Researcher: The target is the large ribosomal subunit protein uL1 from the DPANN group, possibly a single domain of it: MDKEQIQSALAKAKDNSKQRKFKQTYDLIINLKGLDPKKQEHQIDLFVALPHSRGRKVKVCALVGAELEEQAKNVCDSVIMSDGFDRHKDKKDVKKIANSYDFFIAQANIMPKVATAFGRVFGPRGKMPNPKSGCVVPPNANLRPLYEKLQRTIRANVKSAPLIQCAIGSEDMNSDEIAENALTVYSSLLQALPNEKHNIKDIYVKLTMGKPVKVGEKLEVTKEVR

The starting design is a 93-residue minibinder: NFLFKNGLPTLEEVDERFKRLTEWYMRGLVSKEDYQKAIMYLYLQLPIVMAGLAGDDDEDYGMSDEEFELTAEEMEKYRATYERIERELLRRQ

Modelled complex:
Amino acid sequence: MDKEQIQSALAKAKDNSKQRKFKQTYDLIINLKGLDPKKQEHQIDLFVALPHSRGRKVKVCALVGAELEEQAKNVCDSVIMSDGFDRHKDKKDVKKIANSYDFFIAQANIMPKVATAFGRVFGPRGKMPNPKSGCVVPPNANLRPLYEKLQRTIRANVKSAPLIQCAIGSEDMNSDEIAENALTVYSSLLQALPNEKHNIKDIYVKLTMGKPVKVGEKLEVTKEVR
Amino acid sequence: NFLFKNGLPTLEEVDERFKRLTEWYMRGLVSKEDYQKAIMYLYLQLPIVMAGLAGDDDEDYGMSDEEFELTAEEMEKYRATYERIERELLRRQ
């Protein structure tokens, strides 16, 4: 898969879409093959920092103690202090928090308190602060660089279906930028796959309300110049 | 269970390990790379410890397996890093 193939598919997806009042996002869909869900080395769960915007603002909630309180209030979209975790015992309230934010940053030295308060709800939703994304931090961390990285971070994981689907940009972005995001996801996925390209079945792009368009089926060069 | 060859720790023991490891890092006794690996090891203990604390209704205690799906090789790497740090720094006591 190369940049030109992706750009061609993006253009076709936009041409096939009706004009909308709202800004749509592009999703990258990578269908996989030859993976055994029972083998641990075949399980895929990645956090990928994109070179460009993923197409929307990312909301980040900090779960911290006093050491990071002031910084978290200045940097993150919301802060829940560790001495207030007990207020969130109602499962309904925790579900609302989980659904309101894309990432949670937690201080490492209070992670068991985070797990006690939020783990039953955050775990199944994939919302637990995750060391793989850099979201479990020491009390002396600089949150600003992490927050900015998270603004361009997507999660690419395989659940029940053998596919990866993730946002790669908004329709008003330059197609070069969206294509570079897609290539970054593709490259990261190849490095994680046990058989690399042999685990890739096919690749699609789509707008939120649009039909998927296959990448690489027809190159622009092979289209008739009419 | 590869994480608990010496038995299941209590929640209090895991909490002490997070705090002690973080203090060692803050004192400059652990590199950033080693800290990140050791934190991953302790993080992976949390869902198992929390499941062991659940009562008879713990079938609904749903910390996701999706967040803890690592290969046995990766898990052993993180364990080895943490155990080396703990062994060295407790020995200095």
């Amino acid at each position: 898969m190369d940049k030109e193939q992706i750009q061609s598919a993006l253009a076709k997806a936009k041409d096939n879409s009706k004009q909308r009042k709202f800004k749509q996002t592009y999703d990258l869909i990578i269908n996989l093959k030859g993976l055994d869900p029972k083998k641990q080395e075949h399980q895929i769960d990645l956090f990928v920092a994109l070179p460009h915007s993923r197409g929307r603002k990312v909301k980040v909630c900090a779960l911290v103690g006093a050491e990071l309180e002031e910084q978290a209030k200045n940097v993150c979209d919301s802060v829940i202090m560790s001495d207030g975790f007990d207020r969130h015992k109602d499962k309904k309230d925790v579900k609302k928090i989980a659904n309101s934010y894309d990432f949670f940053i937690a201080q490492a030295n209070i992670m068991p308190k985070v797990a006690t308060a939020f783990g039953r709800v955050f775990g199944p939703r994939g919302k637990m602060p995750n060391p793989k994304s850099g979201c479990v931090v020491p009390p002396n961390a600089n949150l600003r660089p992490l927050y900015e990285k998270l603004q361009r971070t997507i999660r690419a994981n395989v659940k029940s279906a053998p596919l990866i689907q993730c946002a790669i940009g908004s329709e008003d972005m330059n197609s070069d930028e969206i294509a570079e995001n897609a290539l970054t996801v593709y490259s990261s996925l190849l490095q994680a796959l046990p058989n690399e390209k042999h685990n890739i079945k096919d690749i699609y792009v789509k707008l939120t309300m649009g039909k998927p368009v296959k990448v690489g089926e027809k190159l622009e060069v092979t289209k008739e110049v009419r | 269970n590869f994480l608990f060859k010496n038995g299941l720790p209590t929640l209090e023991e895991v909490d002490e390990r997070f705090k002690r490891l973080t203090e060692w890092y803050m004192r400059g006794l652990v590199s950033k790379e080693d800290y990140q690996k050791a934190i991953m090891y302790l993080y992976l203990q949390l869902p198992i410890v929390m499941a062991g604390l659940a009562g008879d209704d713990d079938e609904d205690y749903g910390m996701s397996d999706e967040e803890f799906e690592l290969t046995a090789e990766e898990m052993e790497k993180y364990r080895a890093t943490y155990e080396r740090i703990e062994r060295e720094l407790l020995r200095r006591q």

Where does it sit?

Modeller: On a patch of helices and proline-rich loops. The binder's first two helices cover target M111, P112, P129, P131, V136, P138 and P139. A binder loop passes target R120, and the third helix reaches target Q43. Every structure and outcome here is a computer prediction, with nothing measured at the bench.

Researcher: What does G62L do? This glycine in the binder's loop only grazes target G119, R120, G123 and P124.

Modeller: Predicted affinity is essentially unchanged. The leucine finds no lasting contact, so its extra hydrophobic surface apparently goes unused. The starting sequence remains the working design.

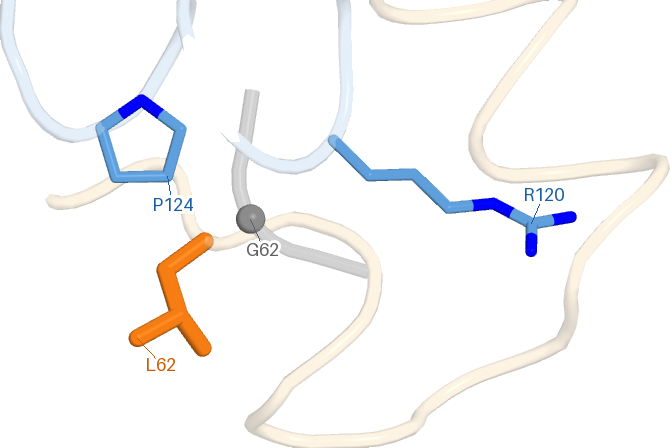
G62L near target R120 and P124, with the old side chain gray, the new one orange and target residues blue. These views use one predicted model apiece and draw its polar contacts as dashes; the discussion ignores those that don't recur across predictions.

Researcher: How about F18Q with Y25I, both in the first helix? F18 rests against target M111 and P112, and Y25 against P138.

Modeller: The modelled interface deteriorates sharply, leaving no reliable placement for the binder. Aromatic faces suit proline rings and methionine, and this mutant removes both rings, which may explain the loss. Neither swap can be blamed individually.

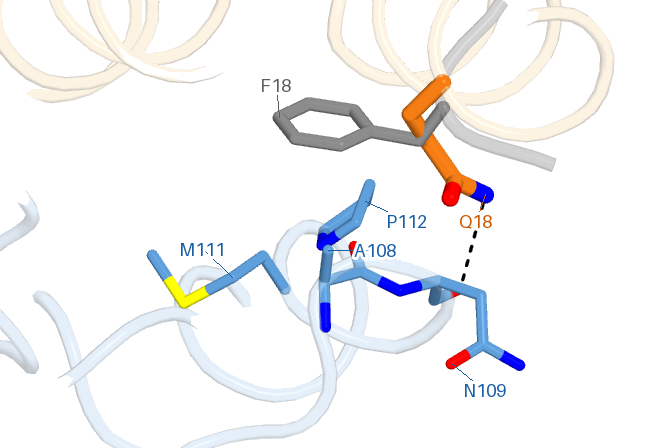
F18Q beside target N109, M111 and P112.

Researcher: And D15E? That first-helix aspartate lies against target P112.

Modeller: It comes out level in the prediction and is not kept. Glutamate touches the same proline, so the extra methylene seems to add little.

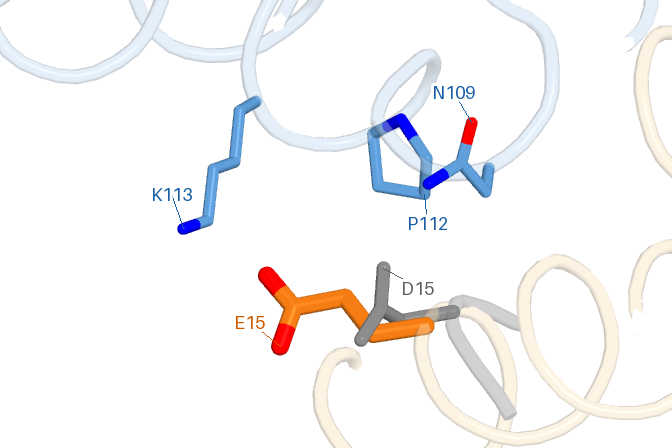
D15E with target N109, P112 and K113.

Researcher: In the third helix, E69 touches target Q43. What happens with E69M?

Modeller: The mutant is about as good a predicted binder as the working design, which stays. Methionine reaches target I44 and D45 as well as Q43, but a wider footprint need not be a more favorable one.

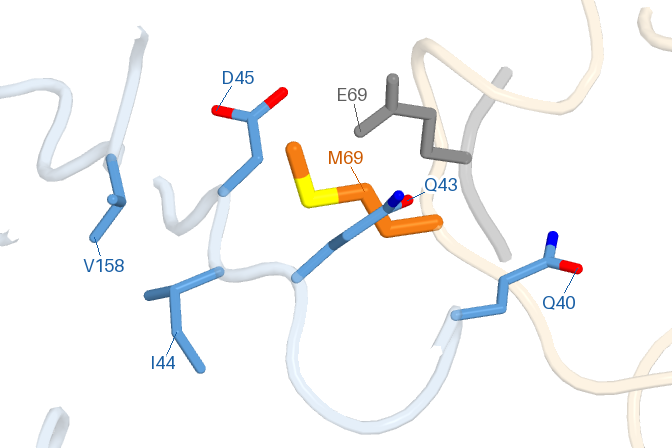
E69M beside target Q43, I44 and D45.

Researcher: T71, in the same helix, lies against target E41. What about T71V?

Modeller: Predicted affinity falls steeply, and no dependable bound arrangement emerges. Valine is nearly the same shape as threonine, with a methyl replacing the hydroxyl. A polar group may suit the neighboring glutamate better, although the original contact shows no hydrogen bond and doesn't account for so large a loss.

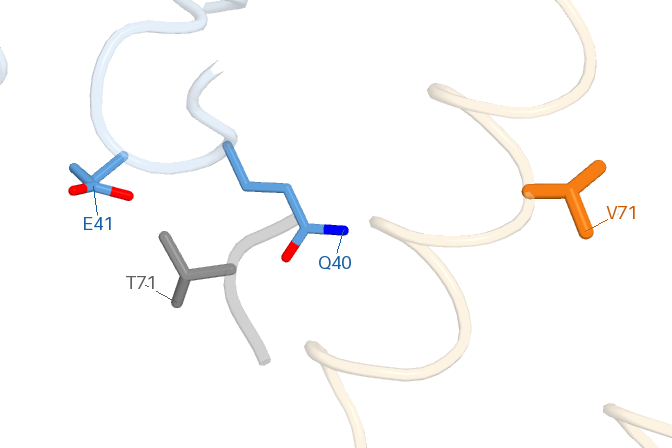
T71V near target Q40 and E41, with the designs superimposed.

Researcher: Take Y25F with Y43F. Y25 covers target P138. Y43, in the second helix, contacts target M111, P129 and P131 and hydrogen-bonds to the P129 backbone.

Modeller: The modelled interface holds steady, and the working design stays. F25 still covers P138, while F43 contacts M111, N130 and P131 without the hydrogen bond. Losing both hydroxyls is tolerated, which suggests the rings do most of the work.

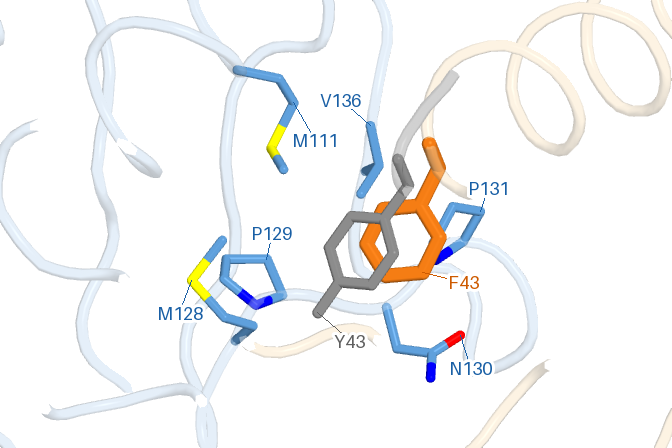
Y43F among target M111, P129, N130 and P131.

Researcher: Back at D15, against target P112, what does D15V do?

Modeller: Predicted affinity hardly moves, so aspartate stays. Valine also touches P112. With aspartate, glutamate and valine performing alike, this contact appears not to depend on charge.

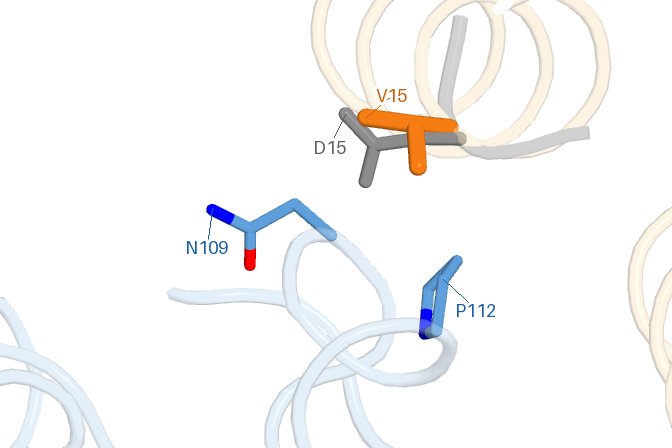
D15V next to target N109 and P112.

Researcher: What about S64L? This loop serine has no regular contact with the target.

Modeller: The mutant comes out ahead in the prediction and becomes the working design. Leucine itself only brushes target G123, but contacts appear further along the binder. E67 makes a backbone hydrogen bond with target R155 and a salt bridge with K159, and F68 settles against P131. The benefit is probably indirect, with leucine changing how the loop lies and presents its neighbors.

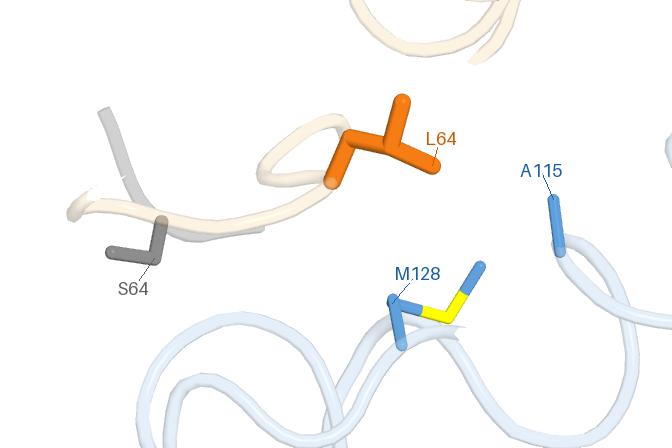
S64L with target A115 and M128, with the designs superimposed.

Researcher: How does Y43W with L70K fare? Y43 now touches target M111, P129, P131 and V136 and retains its bond to the P129 backbone. L70, in the third helix, touches target K132 and makes a backbone hydrogen bond with Q40.

Modeller: The modelled interface improves, and both swaps join S64L in the working design. W43 lies against P129, N130 and P131 and hydrogen-bonds to the P129 backbone. K70 hydrogen-bonds to the backbone of target P37 and rests against Q43.

The binder also shifts. Its I39 gains contact with target P131, E73 meets Q40, and E74 forms a salt bridge with K132, while E67 loses its links to R155 and K159. Tryptophan offers a broad ring with a hydrogen-bond donor, and lysine a long reach to a backbone carbonyl. Either could help, but this mutant cannot separate them.

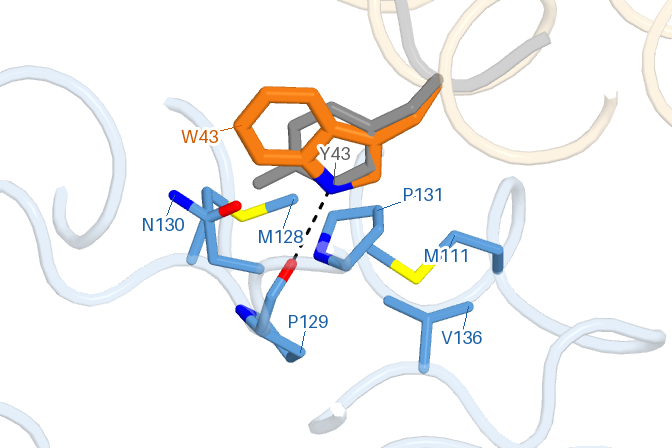
Y43W among target M111, P129, N130, P131 and V136.

Researcher: What of K32Q in the second helix, with D56P in the loop? Neither original residue holds a contact with the target.

Modeller: Together they leave predicted affinity about where it is, and neither is kept. The replacements don't engage the target either, which probably explains why a lost charge and a stiffer backbone pass unnoticed.

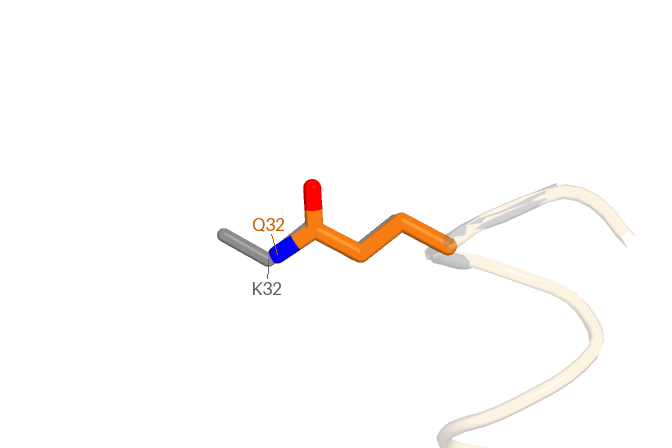
K32Q, with no target residue close enough to draw.

Researcher: K70 bonds to the target's P37 backbone and touches Q43. What does K70H do?

Modeller: It makes a poorer predicted binder, so lysine stays. Histidine lies against target K132 instead, the binder shifts, and both the E73 contact with Q40 and the E74 salt bridge with K132 disappear. Being shorter and mostly uncharged, histidine probably cannot replace lysine's link to P37. This isolates position 70 and suggests that lysine helps hold the third helix in place.

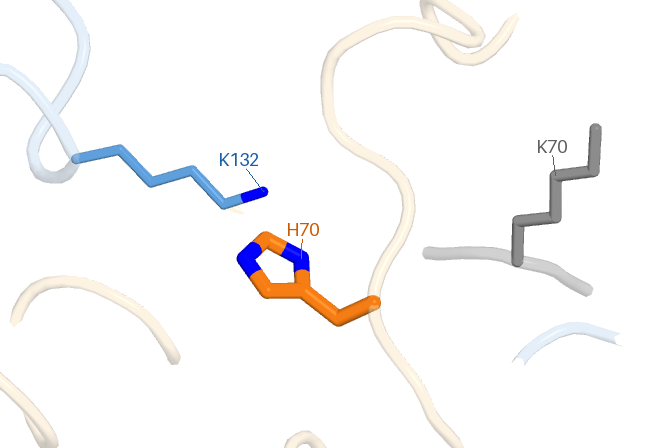
K70H beside target K132, with the designs superimposed.

Researcher: And L8M, in a loop near the binder's N-terminus, where leucine has no settled target contact?

Modeller: The prediction is much the same, and leucine is retained. Methionine also stays clear of the target, as might be expected of a conservative swap away from the interface.

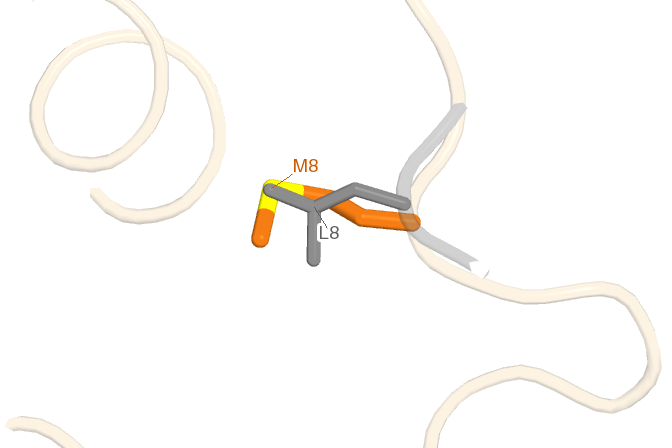
L8M, with no target residue near enough to show.

Researcher: Consider T22Y with D58W. T22, in the first helix, sits against target P138 and P139. D58, in the loop, forms a salt bridge with target R120.

Modeller: The pair is expected to reduce affinity greatly, and the binder has no convincing position on the target. Tyrosine may be too bulky for the space beside the prolines, while tryptophan removes the charge that pairs with R120. Either or both could be responsible.

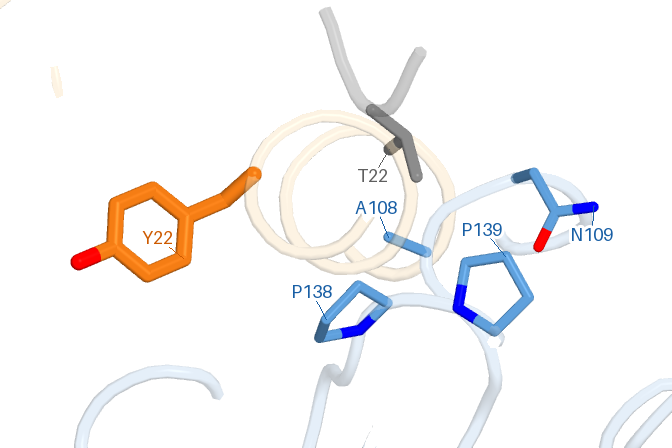
T22Y near target N109, P138 and P139, with the designs superimposed.

Researcher: What about F18Y with E74I? F18 contacts target M111 and P112. E74 touches target Q40 and pairs with K132.

Modeller: This mutant comes out far behind in the prediction, with no trustworthy complex to inspect. Tyrosine may push a hydroxyl into a nonpolar contact, and isoleucine cannot form the salt bridge. Both mutants that alter F18 fare badly, but each carries another swap, so the case for phenylalanine is only suggestive.

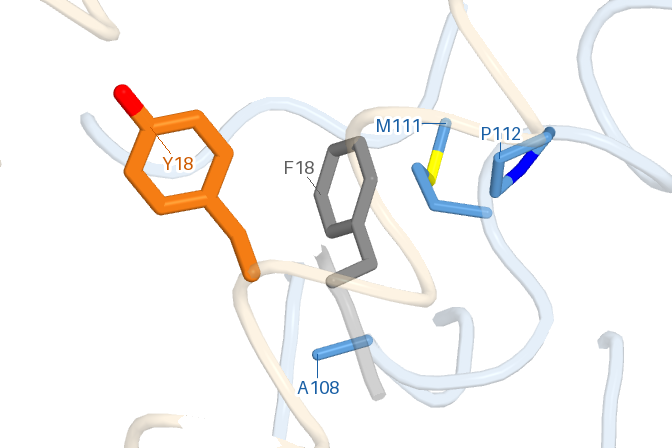
F18Y near target A108, M111 and P112, with the designs superimposed.

Researcher: And R79Y? That third-helix arginine makes no sustained contact with the target.

Modeller: Predicted affinity shows no real change, and the swap is not adopted. Tyrosine finds no partner either, so its ring presumably has nothing to contribute here.

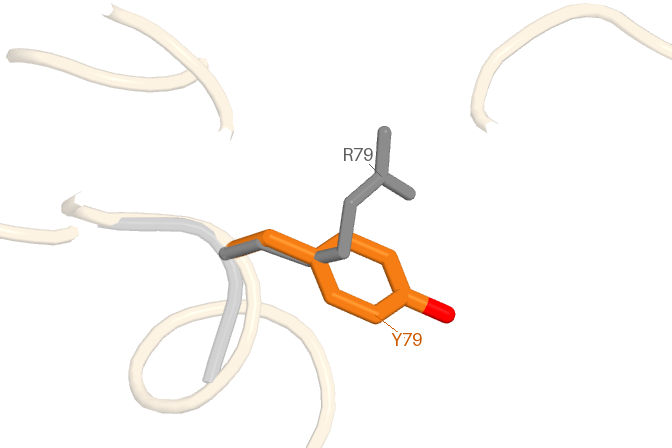
R79Y, with no target residue within drawing range.

Researcher: Which design is best overall?

Modeller: The one carrying S64L, Y43W and L70K. It is a better predicted binder than the start, and its interface is modelled with confidence: NFLFKNGLPTLEEVDERFKRLTEWYMRGLVSKEDYQKAIMYLWLQLPIVMAGLAGDDDEDYGMLDEEFEKTAEEMEKYRATYERIERELLRRQ

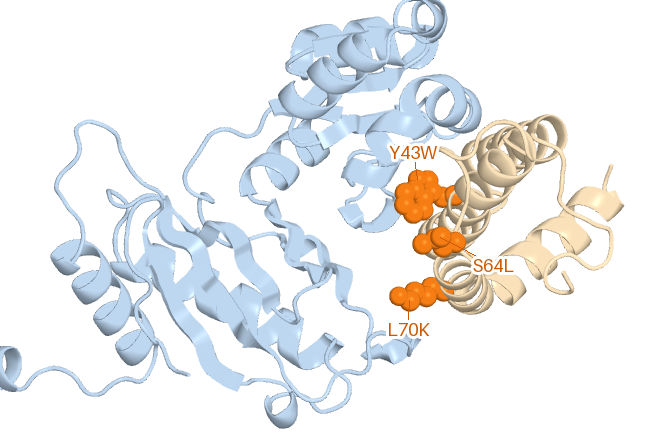
The final complex, with the target pale blue, the binder pale orange and side chains that differ from the start as orange spheres.

Researcher: So what does this target want from a binder?

Modeller: The predictions favor nonpolar and aromatic side chains over its prolines. Binder F18 and L46 cover target M111 and P112, while T22, Y25, M26 and Y35 cover the stretch from P138 to N140. I39, M40 and W43 gather around P131. Phenylalanine appears adequate at 25. Position 43 accepts different aromatic rings, with tryptophan in the best design, though its separate contribution is unknown.

Around that core, they favor polar partners: lysine at binder position 70 reaching the target's P37 backbone, and acidic residues at 58 and 74 facing R120 and K132. Leucine at 64 seems to help indirectly through the loop. Position 15 is permissive, and the swaps at 8, 32, 56, 62, 69 and 79 offer no predicted gain.

The clearest things to avoid are histidine at 70 and valine at 71, the latter seen in the starting design. On the weaker evidence of paired swaps, the predictions also favor keeping F18 and a ring at 25, avoiding bulk at 22, and preserving the salt bridges from D58 and E74.